User: The target is a bacterial Fe2OG dioxygenase domain-containing protein: MQTPAIYLKPDFLPASDELFKRLKKEVIWDERMRARKTASFGVAYDYSQISYAETEMPEFLQVICKDIENELGFLPNNCLLNFYLDGHSSMGFHSDSTDELAEGSGVAIVSLGSLRHIAYRSKEDKNQEYFYPLPAGGLLYMSASIQEEWLHAIPKEPGAGERISLTFRKIVKKA
The starting nanobody is: EVQLVESGGGVVQPGGSLRLSCVASRILSTDSFMAWYRQTPGNQRDWLATIVGDGHPNYADSVKGRFTVSRDNAKNTVYLQMNSLRPEDTALYYCRDILSDYWGQGTLVTVSS

The two are predicted to dock like this:
Amino acid sequence: MQTPAIYLKPDFLPASDELFKRLKKEVIWDERMRARKTASFGVAYDYSQISYAETEMPEFLQVICKDIENELGFLPNNCLLNFYLDGHSSMGFHSDSTDELAEGSGVAIVSLGSLRHIAYRSKEDKNQEYFYPLPAGGLLYMSASIQEEWLHAIPKEPGAGERISLTFRKIVKKA
Amino acid sequence: EVQLVESGGGVVQPGGSLRLSCVASRILSTDSFMAWYRQTPGNQRDWLATIVGDGHPNYADSVKGRFTVSRDNAKNTVYLQMNSLRPEDTALYYCRDILSDYWGQGTLVTVSS
Repeated sequence: MQTPAIYLKPDFLPASDELFKRLKKEVIWDERMRARKTASFGVAYDYSQISYAETEMPEFLQVICKDIENELGFLPNNCLLNFYLDGHSSMGFHSDSTDELAEGSGVAIVSLGSLRHIAYRSKEDKNQEYFYPLPAGGLLYMSASIQEEWLHAIPKEPGAGERISLTFRKIVKKA
Repeated sequence: EVQLVESGGGVVQPGGSLRLSCVASRILSTDSFMAWYRQTPGNQRDWLATIVGDGHPNYADSVKGRFTVSRDNAKNTVYLQMNSLRPEDTALYYCRDILSDYWGQGTLVTVSS
């Protein structure tokens, strides 16, 4: 029985609370999605039928990109932020497109704020579900191949507080 | 769990070449995410190269063009071919299975005349 091909490092980013407070205060959040607020930095990227124009990556995110490169072997050039206001805020089961991902890379997620869980559900066997914690300062990596076999979600979690996810990708535009 | 054993380290003159091997104790999956790192005393381990299950490699800028990572799935082995070696390449070299976060014991490479 196969489990999702992920890597978890719960103590990846020290001083994550300071970064959380800074981002909550300073980011100009996009509110076009109902379930959560978003922002994007770095090269242009389309997600959930929303286009995010190229934006300069702030130095503090560039430092994290370098830490991710040292940990995982690819240098991200895009960061999509998701702001979950409370435990009702969620992300439903889906798979990410890999069309724009650089070969040899995947999706790296750094979590800030309240603890939440990521759920994986097998596309082949809907009874196979796995849950993993996403603590503040933690890193989760999922490989590009996982998107073919698994759906993933951030389920509603009553009682949860505010969370910001930093989703890092290395984007390669075709042509 | 997986055990990783590096070999092939040694002493070589500047401009020389070495080939490192990393043998895994179990069959590496198509999702495997194998990497080479090196470490000098007093510093953290530096990422050098990564190869995924389908054979796609990535390289750190410091070694791009001089180092080549490859794998032989039939032998459960990952290789690091190091060419045009320089004294600053002197380090303890580690193999890592990224997804499991298992590391080998390291193999020492010394580049000196």
How does it sit?

Reply: All structures and effects here come from computation, not experiment. Numbering is sequential along each chain, not an antibody scheme. The binder's framework residues Y37, R45 and W47 meet the target helix around N70. CDR1 touches target A5, Y141 and S145, CDR2 lies against the target's E103–G104 loop, and CDR3 reaches target A5, Y7, E71, L72 and Y141. Each design is compared with the incumbent, the best so far.

User: Explain what the replacement R96E does to binding.

Reply: It is predicted to impair binding greatly. In CDR3, R96 forms a salt bridge with target E71 and hydrogen-bonds to its backbone and to target Y7. Glutamate probably repels E71 instead, and no reliable pose emerges.

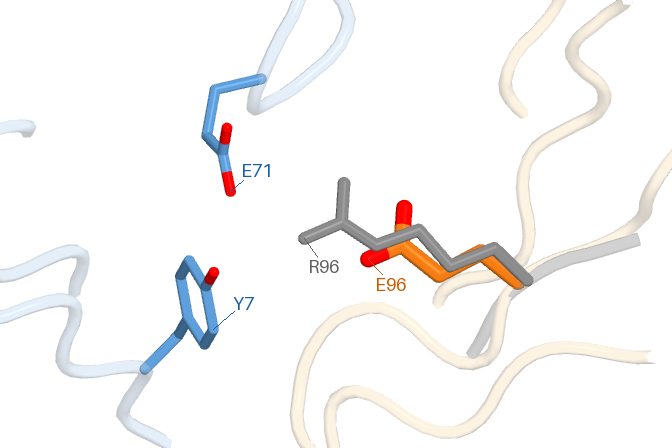
R96E laid onto the earlier pose near target Y7 and E71, with the old side chain gray, the new orange and target residues blue. Only one of the repeated predictions is pictured each time, with dashes for its possible hydrogen bonds; some don't hold up in repeat predictions, and the text doesn't count them.

User: With V52D, L99I and D101N together, does the binder hold more tightly?

Reply: Yes, much more tightly by prediction, making this the incumbent. In CDR3, I99 keeps leucine's contacts with target A5 and Y141 and adds I6, while N101 still rests on target Y7. In CDR2, D52 stays against target G104, N58 gains a hydrogen bond to the target's G73 backbone, and H56 loses one to target E103. No single replacement can be credited.

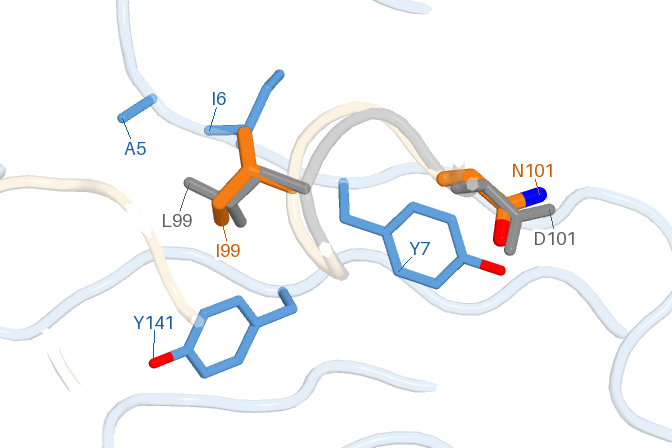
L99I and D101N with target A5, I6, Y7 and Y141.

User: Assume D31Q is introduced. Does binding drop?

Reply: No, it is predicted to stay level, so the incumbent remains. This CDR1 position still touches target A5 but loses its hydrogen bond to target S145, suggesting that bond is dispensable.

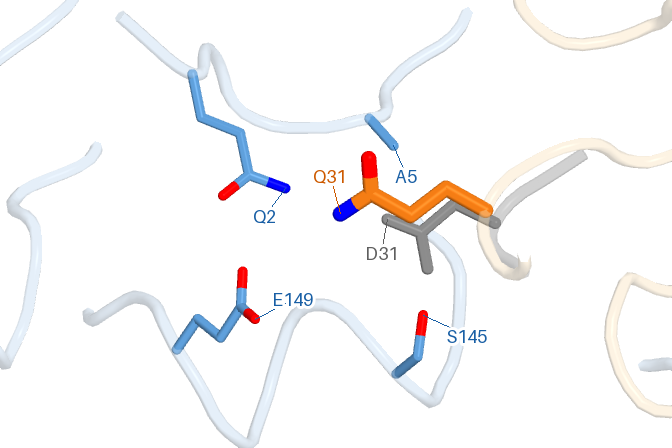
D31Q with target Q2, A5, S145 and E149.

User: True or false: D31Y strengthens binding.

Reply: False; predicted binding gets weaker. Tyrosine keeps target A5 and trades the S145 bond for packing and a hydrogen bond with target E149. Since glutamine loses the S145 bond harmlessly, the ring's bulk may be the problem.

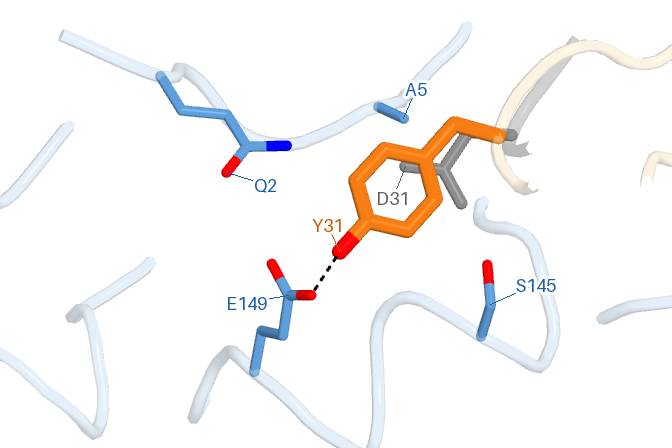
D31Y with target Q2, A5, S145 and E149.

User: Do D31Q, R96K and I98V make the binder stick better?

Reply: No, predicted binding is far worse, with no dependable pose. D31Q alone is neutral, which points toward CDR3. Lysine keeps the charge but may not reproduce arginine's bonds to target Y7 and E71, and valine offers target L72 less surface than I98 does.

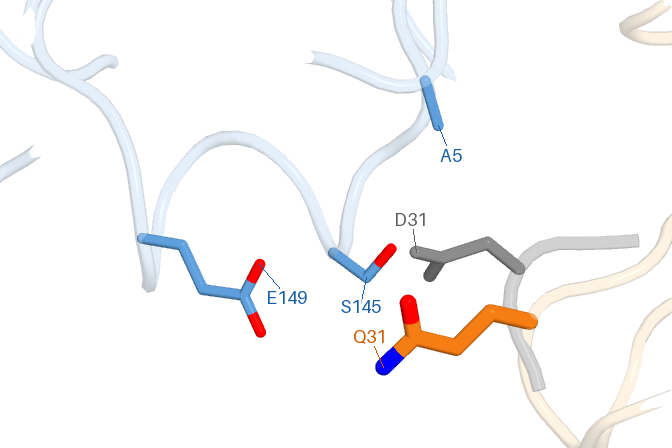
D31Q laid onto the earlier pose near target A5, S145 and E149.

User: Is N58Q an improvement?

Reply: No, a large predicted regression. N58 hydrogen-bonds to the target backbone at G73 and G104. Glutamine, one carbon longer, bonds instead to target K170 and the E103 backbone. The shorter amide seems better placed to bridge the two glycines.

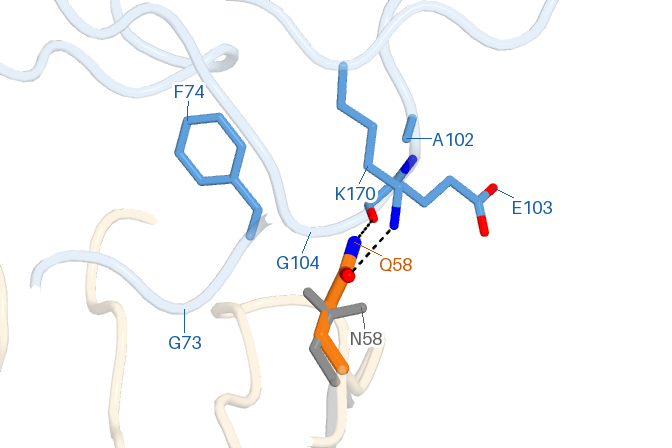
N58Q with target G73, F74, A102, E103, G104 and K170.

User: Explain what D52L does.

Reply: It sharply impairs predicted binding. Leucine still touches target G104, but N58 loses its bond to target G73 while H56 gains bonds to target E103. A larger, nonpolar side chain may shift how CDR2 sits.

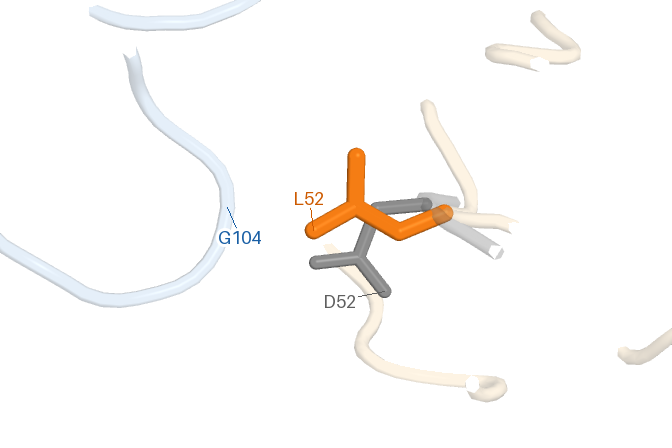
D52L with target G104.

User: Does the T30R design bind more tightly than the incumbent?

Reply: Yes, it is predicted to, and it takes over. Neither threonine nor arginine at this CDR1 position touches the target consistently here, so contacts don't explain the gain. Longer-range attraction to the target's glutamates is one possibility.

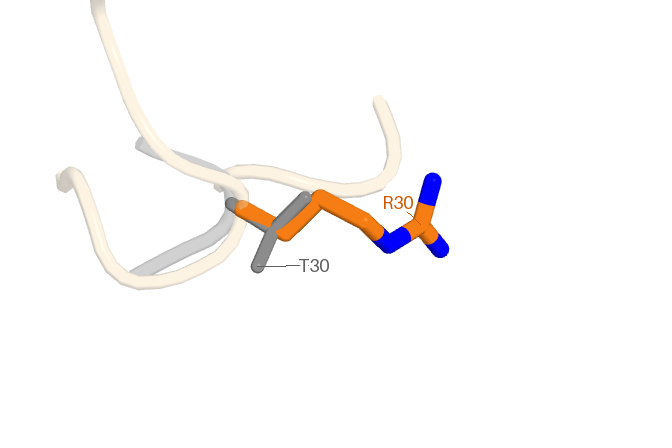
T30R, with no target residue close enough to draw.

User: Assume H56S is introduced. Does binding drop?

Reply: Yes, it is predicted to drop. Serine still touches target E103 and adds a hydrogen bond to it, but perhaps the histidine ring's broader surface matters more.

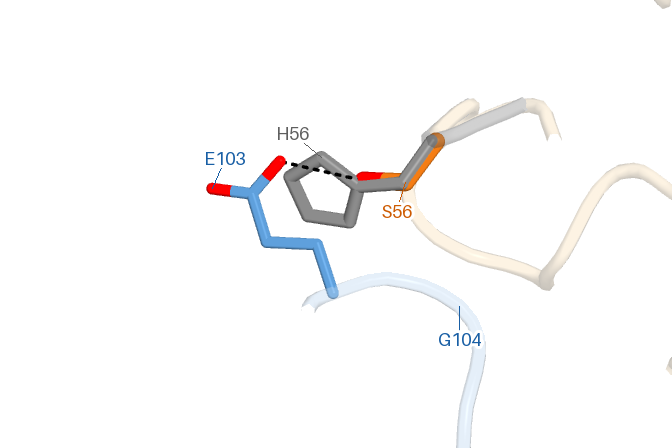
H56S with target E103 and G104.

User: True or false: T50D, D52Y and H56N strengthen binding.

Reply: False; predicted binding is much weaker, and no convincing pose forms. In the incumbent, T50 grazes target L72 and G73, D52 touches target G104 and bonds to its backbone, and H56 lies against target E103. Added charge, added bulk or the lost histidine could each disturb this CDR2 surface.

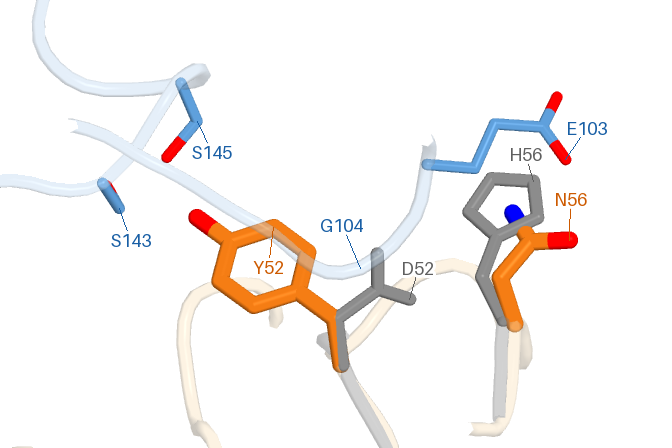
D52Y and H56N laid onto the earlier pose near target E103, G104, S143 and S145.

User: Do F33I, R96Y and I99V help it stick?

Reply: No, they make predicted binding far worse and leave the pose uncertain. They shrink F33, which contacts target G104 and Y141, and I99, which covers target A5, I6 and Y141. Losing the R96 salt bridge to target E71 is a plausible cause, though it isn't isolated.

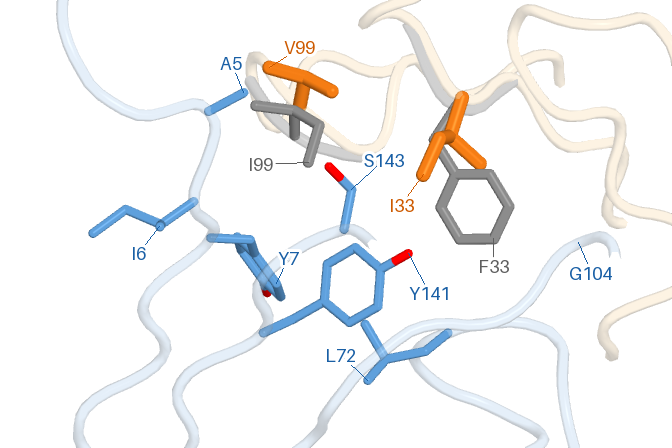
I99V and F33I laid onto the earlier pose near target A5, I6, Y7, L72, G104, Y141 and S143.

User: Does I98L represent an improvement?

Reply: No, a large regression in predicted binding. Leucine keeps target L72 and adds Y141, and binder F33 picks up target S143, but neighbouring I99 loses target I6. Even with an unfavorable approach of binder D31 to target E149 gone, moving the side chain's branch point seems to spoil the CDR3 fit.

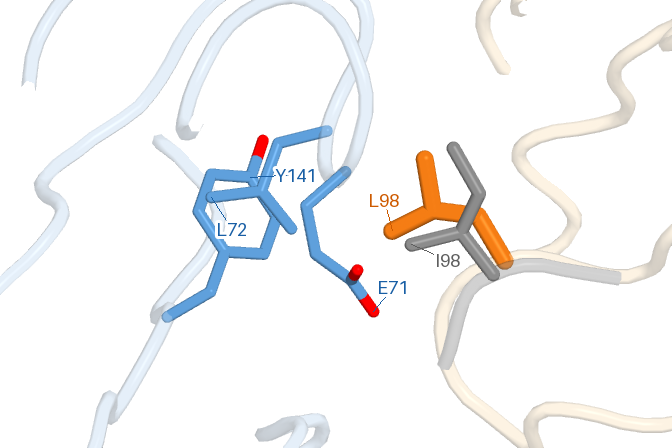
I98L with target E71, L72 and Y141.

User: Explain what F33Y does.

Reply: It enhances predicted binding and becomes the incumbent. The CDR1 ring stays on target Y141, now packs against target L72, and uses its hydroxyl to bond to the L72 and G104 backbones. Binder T50 also gains a bond to the target's G73 backbone. These contacts accompany the gain without proving its cause.

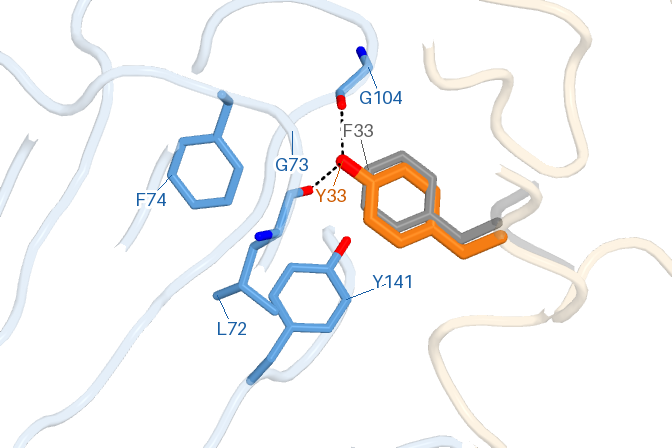
F33Y with target L72, G73, F74, G104 and Y141.

User: Does R30K bind more tightly?

Reply: No, predicted binding is essentially unchanged, and arginine stays. In the current incumbent, R30 forms a salt bridge with target E148, whereas lysine pairs with target E149. Either positive side chain appears to suit this acidic helix.

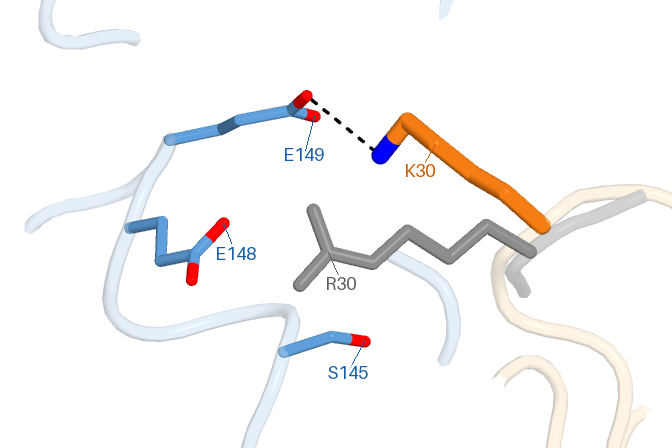
R30K with target S145, E148 and E149.

User: Assume Y33R, D52G and I98K are introduced. Does binding drop?

Reply: Yes, it is predicted to drop steeply, with no trustworthy pose. Charges replace two side chains that pack on target L72, and glycine removes the side chain facing target G104. Burying those charges could be costly, but the effects can't be separated.

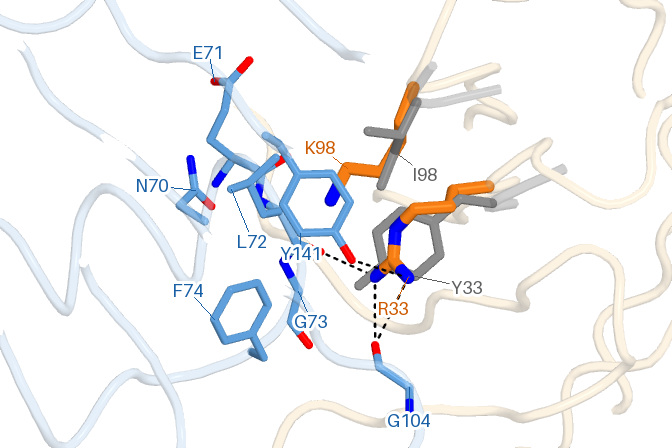
Y33R and I98K laid onto the earlier pose near target N70, E71, L72, G73, F74, G104 and Y141.

User: True or false: T50I, R96N and I98V strengthen binding.

Reply: False; predicted binding weakens, and the binder sits differently. I50 trades the bond to target G73 for contact with target P10, V98 moves from target L72 to Y132, and N96 finds no lasting partner. Losing the links to target Y7 and E71 may help release the original pose.

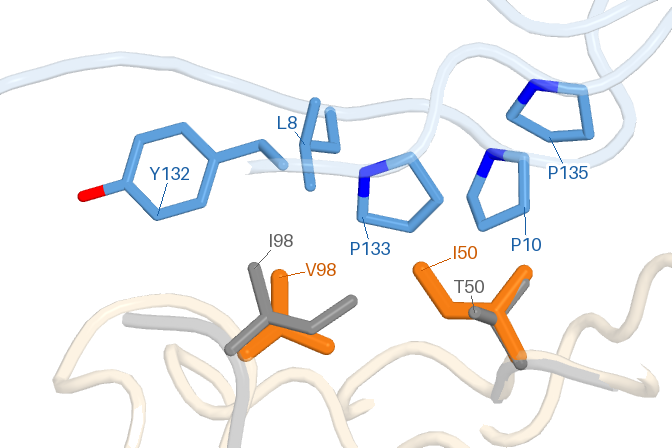
T50I and I98V near target L8, P10, Y132, P133 and P135, with the old binder laid onto the new pose.

User: Does Y33V make it stick better?

Reply: No, predicted binding stays roughly where it is, so tyrosine remains. Valine only brushes target Y141 and S143, and the backbone bonds from binder positions 33 and 50 disappear. The contacts don't explain this tolerance, which cautions against treating those bonds as essential.

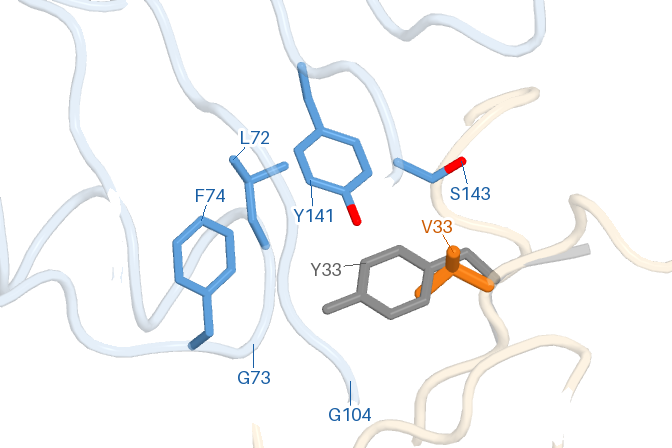
Y33V with target L72, G73, F74, G104, Y141 and S143.

User: Which design is best overall?

Reply: The one carrying T30R, F33Y, V52D, L99I and D101N, which has a confidently modelled interface and far better predicted binding than the start: EVQLVESGGGVVQPGGSLRLSCVASRILSRDSYMAWYRQTPGNQRDWLATIDGDGHPNYADSVKGRFTVSRDNAKNTVYLQMNSLRPEDTALYYCRDIISNYWGQGTLVTVSS

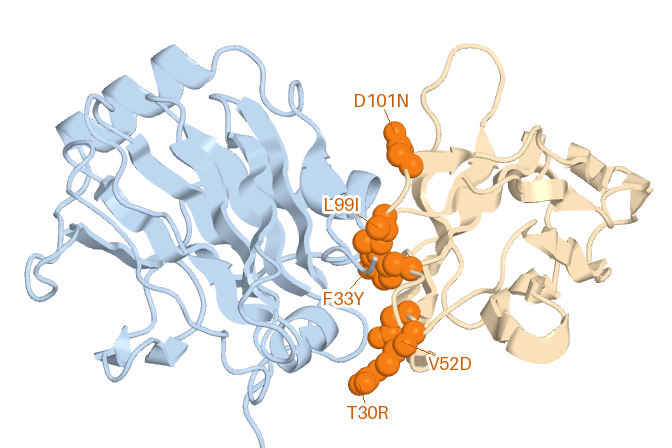
The final complex, with the target pale blue, the binder pale orange and side chains differing from the start as orange spheres.

User: What does this target want from a binder?

Reply: The predictions favor a CDR3 with R96 against target E71 and Y7, and isoleucine at 98 against target L72. I99 and N101 suit the target's A5–Y7 stretch, though their benefit is seen only together with D52. In CDR2, they favor aspartate over leucine at 52, histidine at 56 and the short amide N58 beside the target's backbone. In CDR1, they favor a positive residue at 30 near target E148 and E149, and tyrosine over phenylalanine at 33, although valine does about as well as tyrosine. Framework Y37, R45 and W47 hold the target helix but go untested.

Avoid reversing the charge at 96, lengthening 58, shrinking 56 to serine, placing tyrosine at 31 or using leucine at 52 or 98. Several of these add new contacts yet weaken predicted binding, so a new contact alone is a poor guide.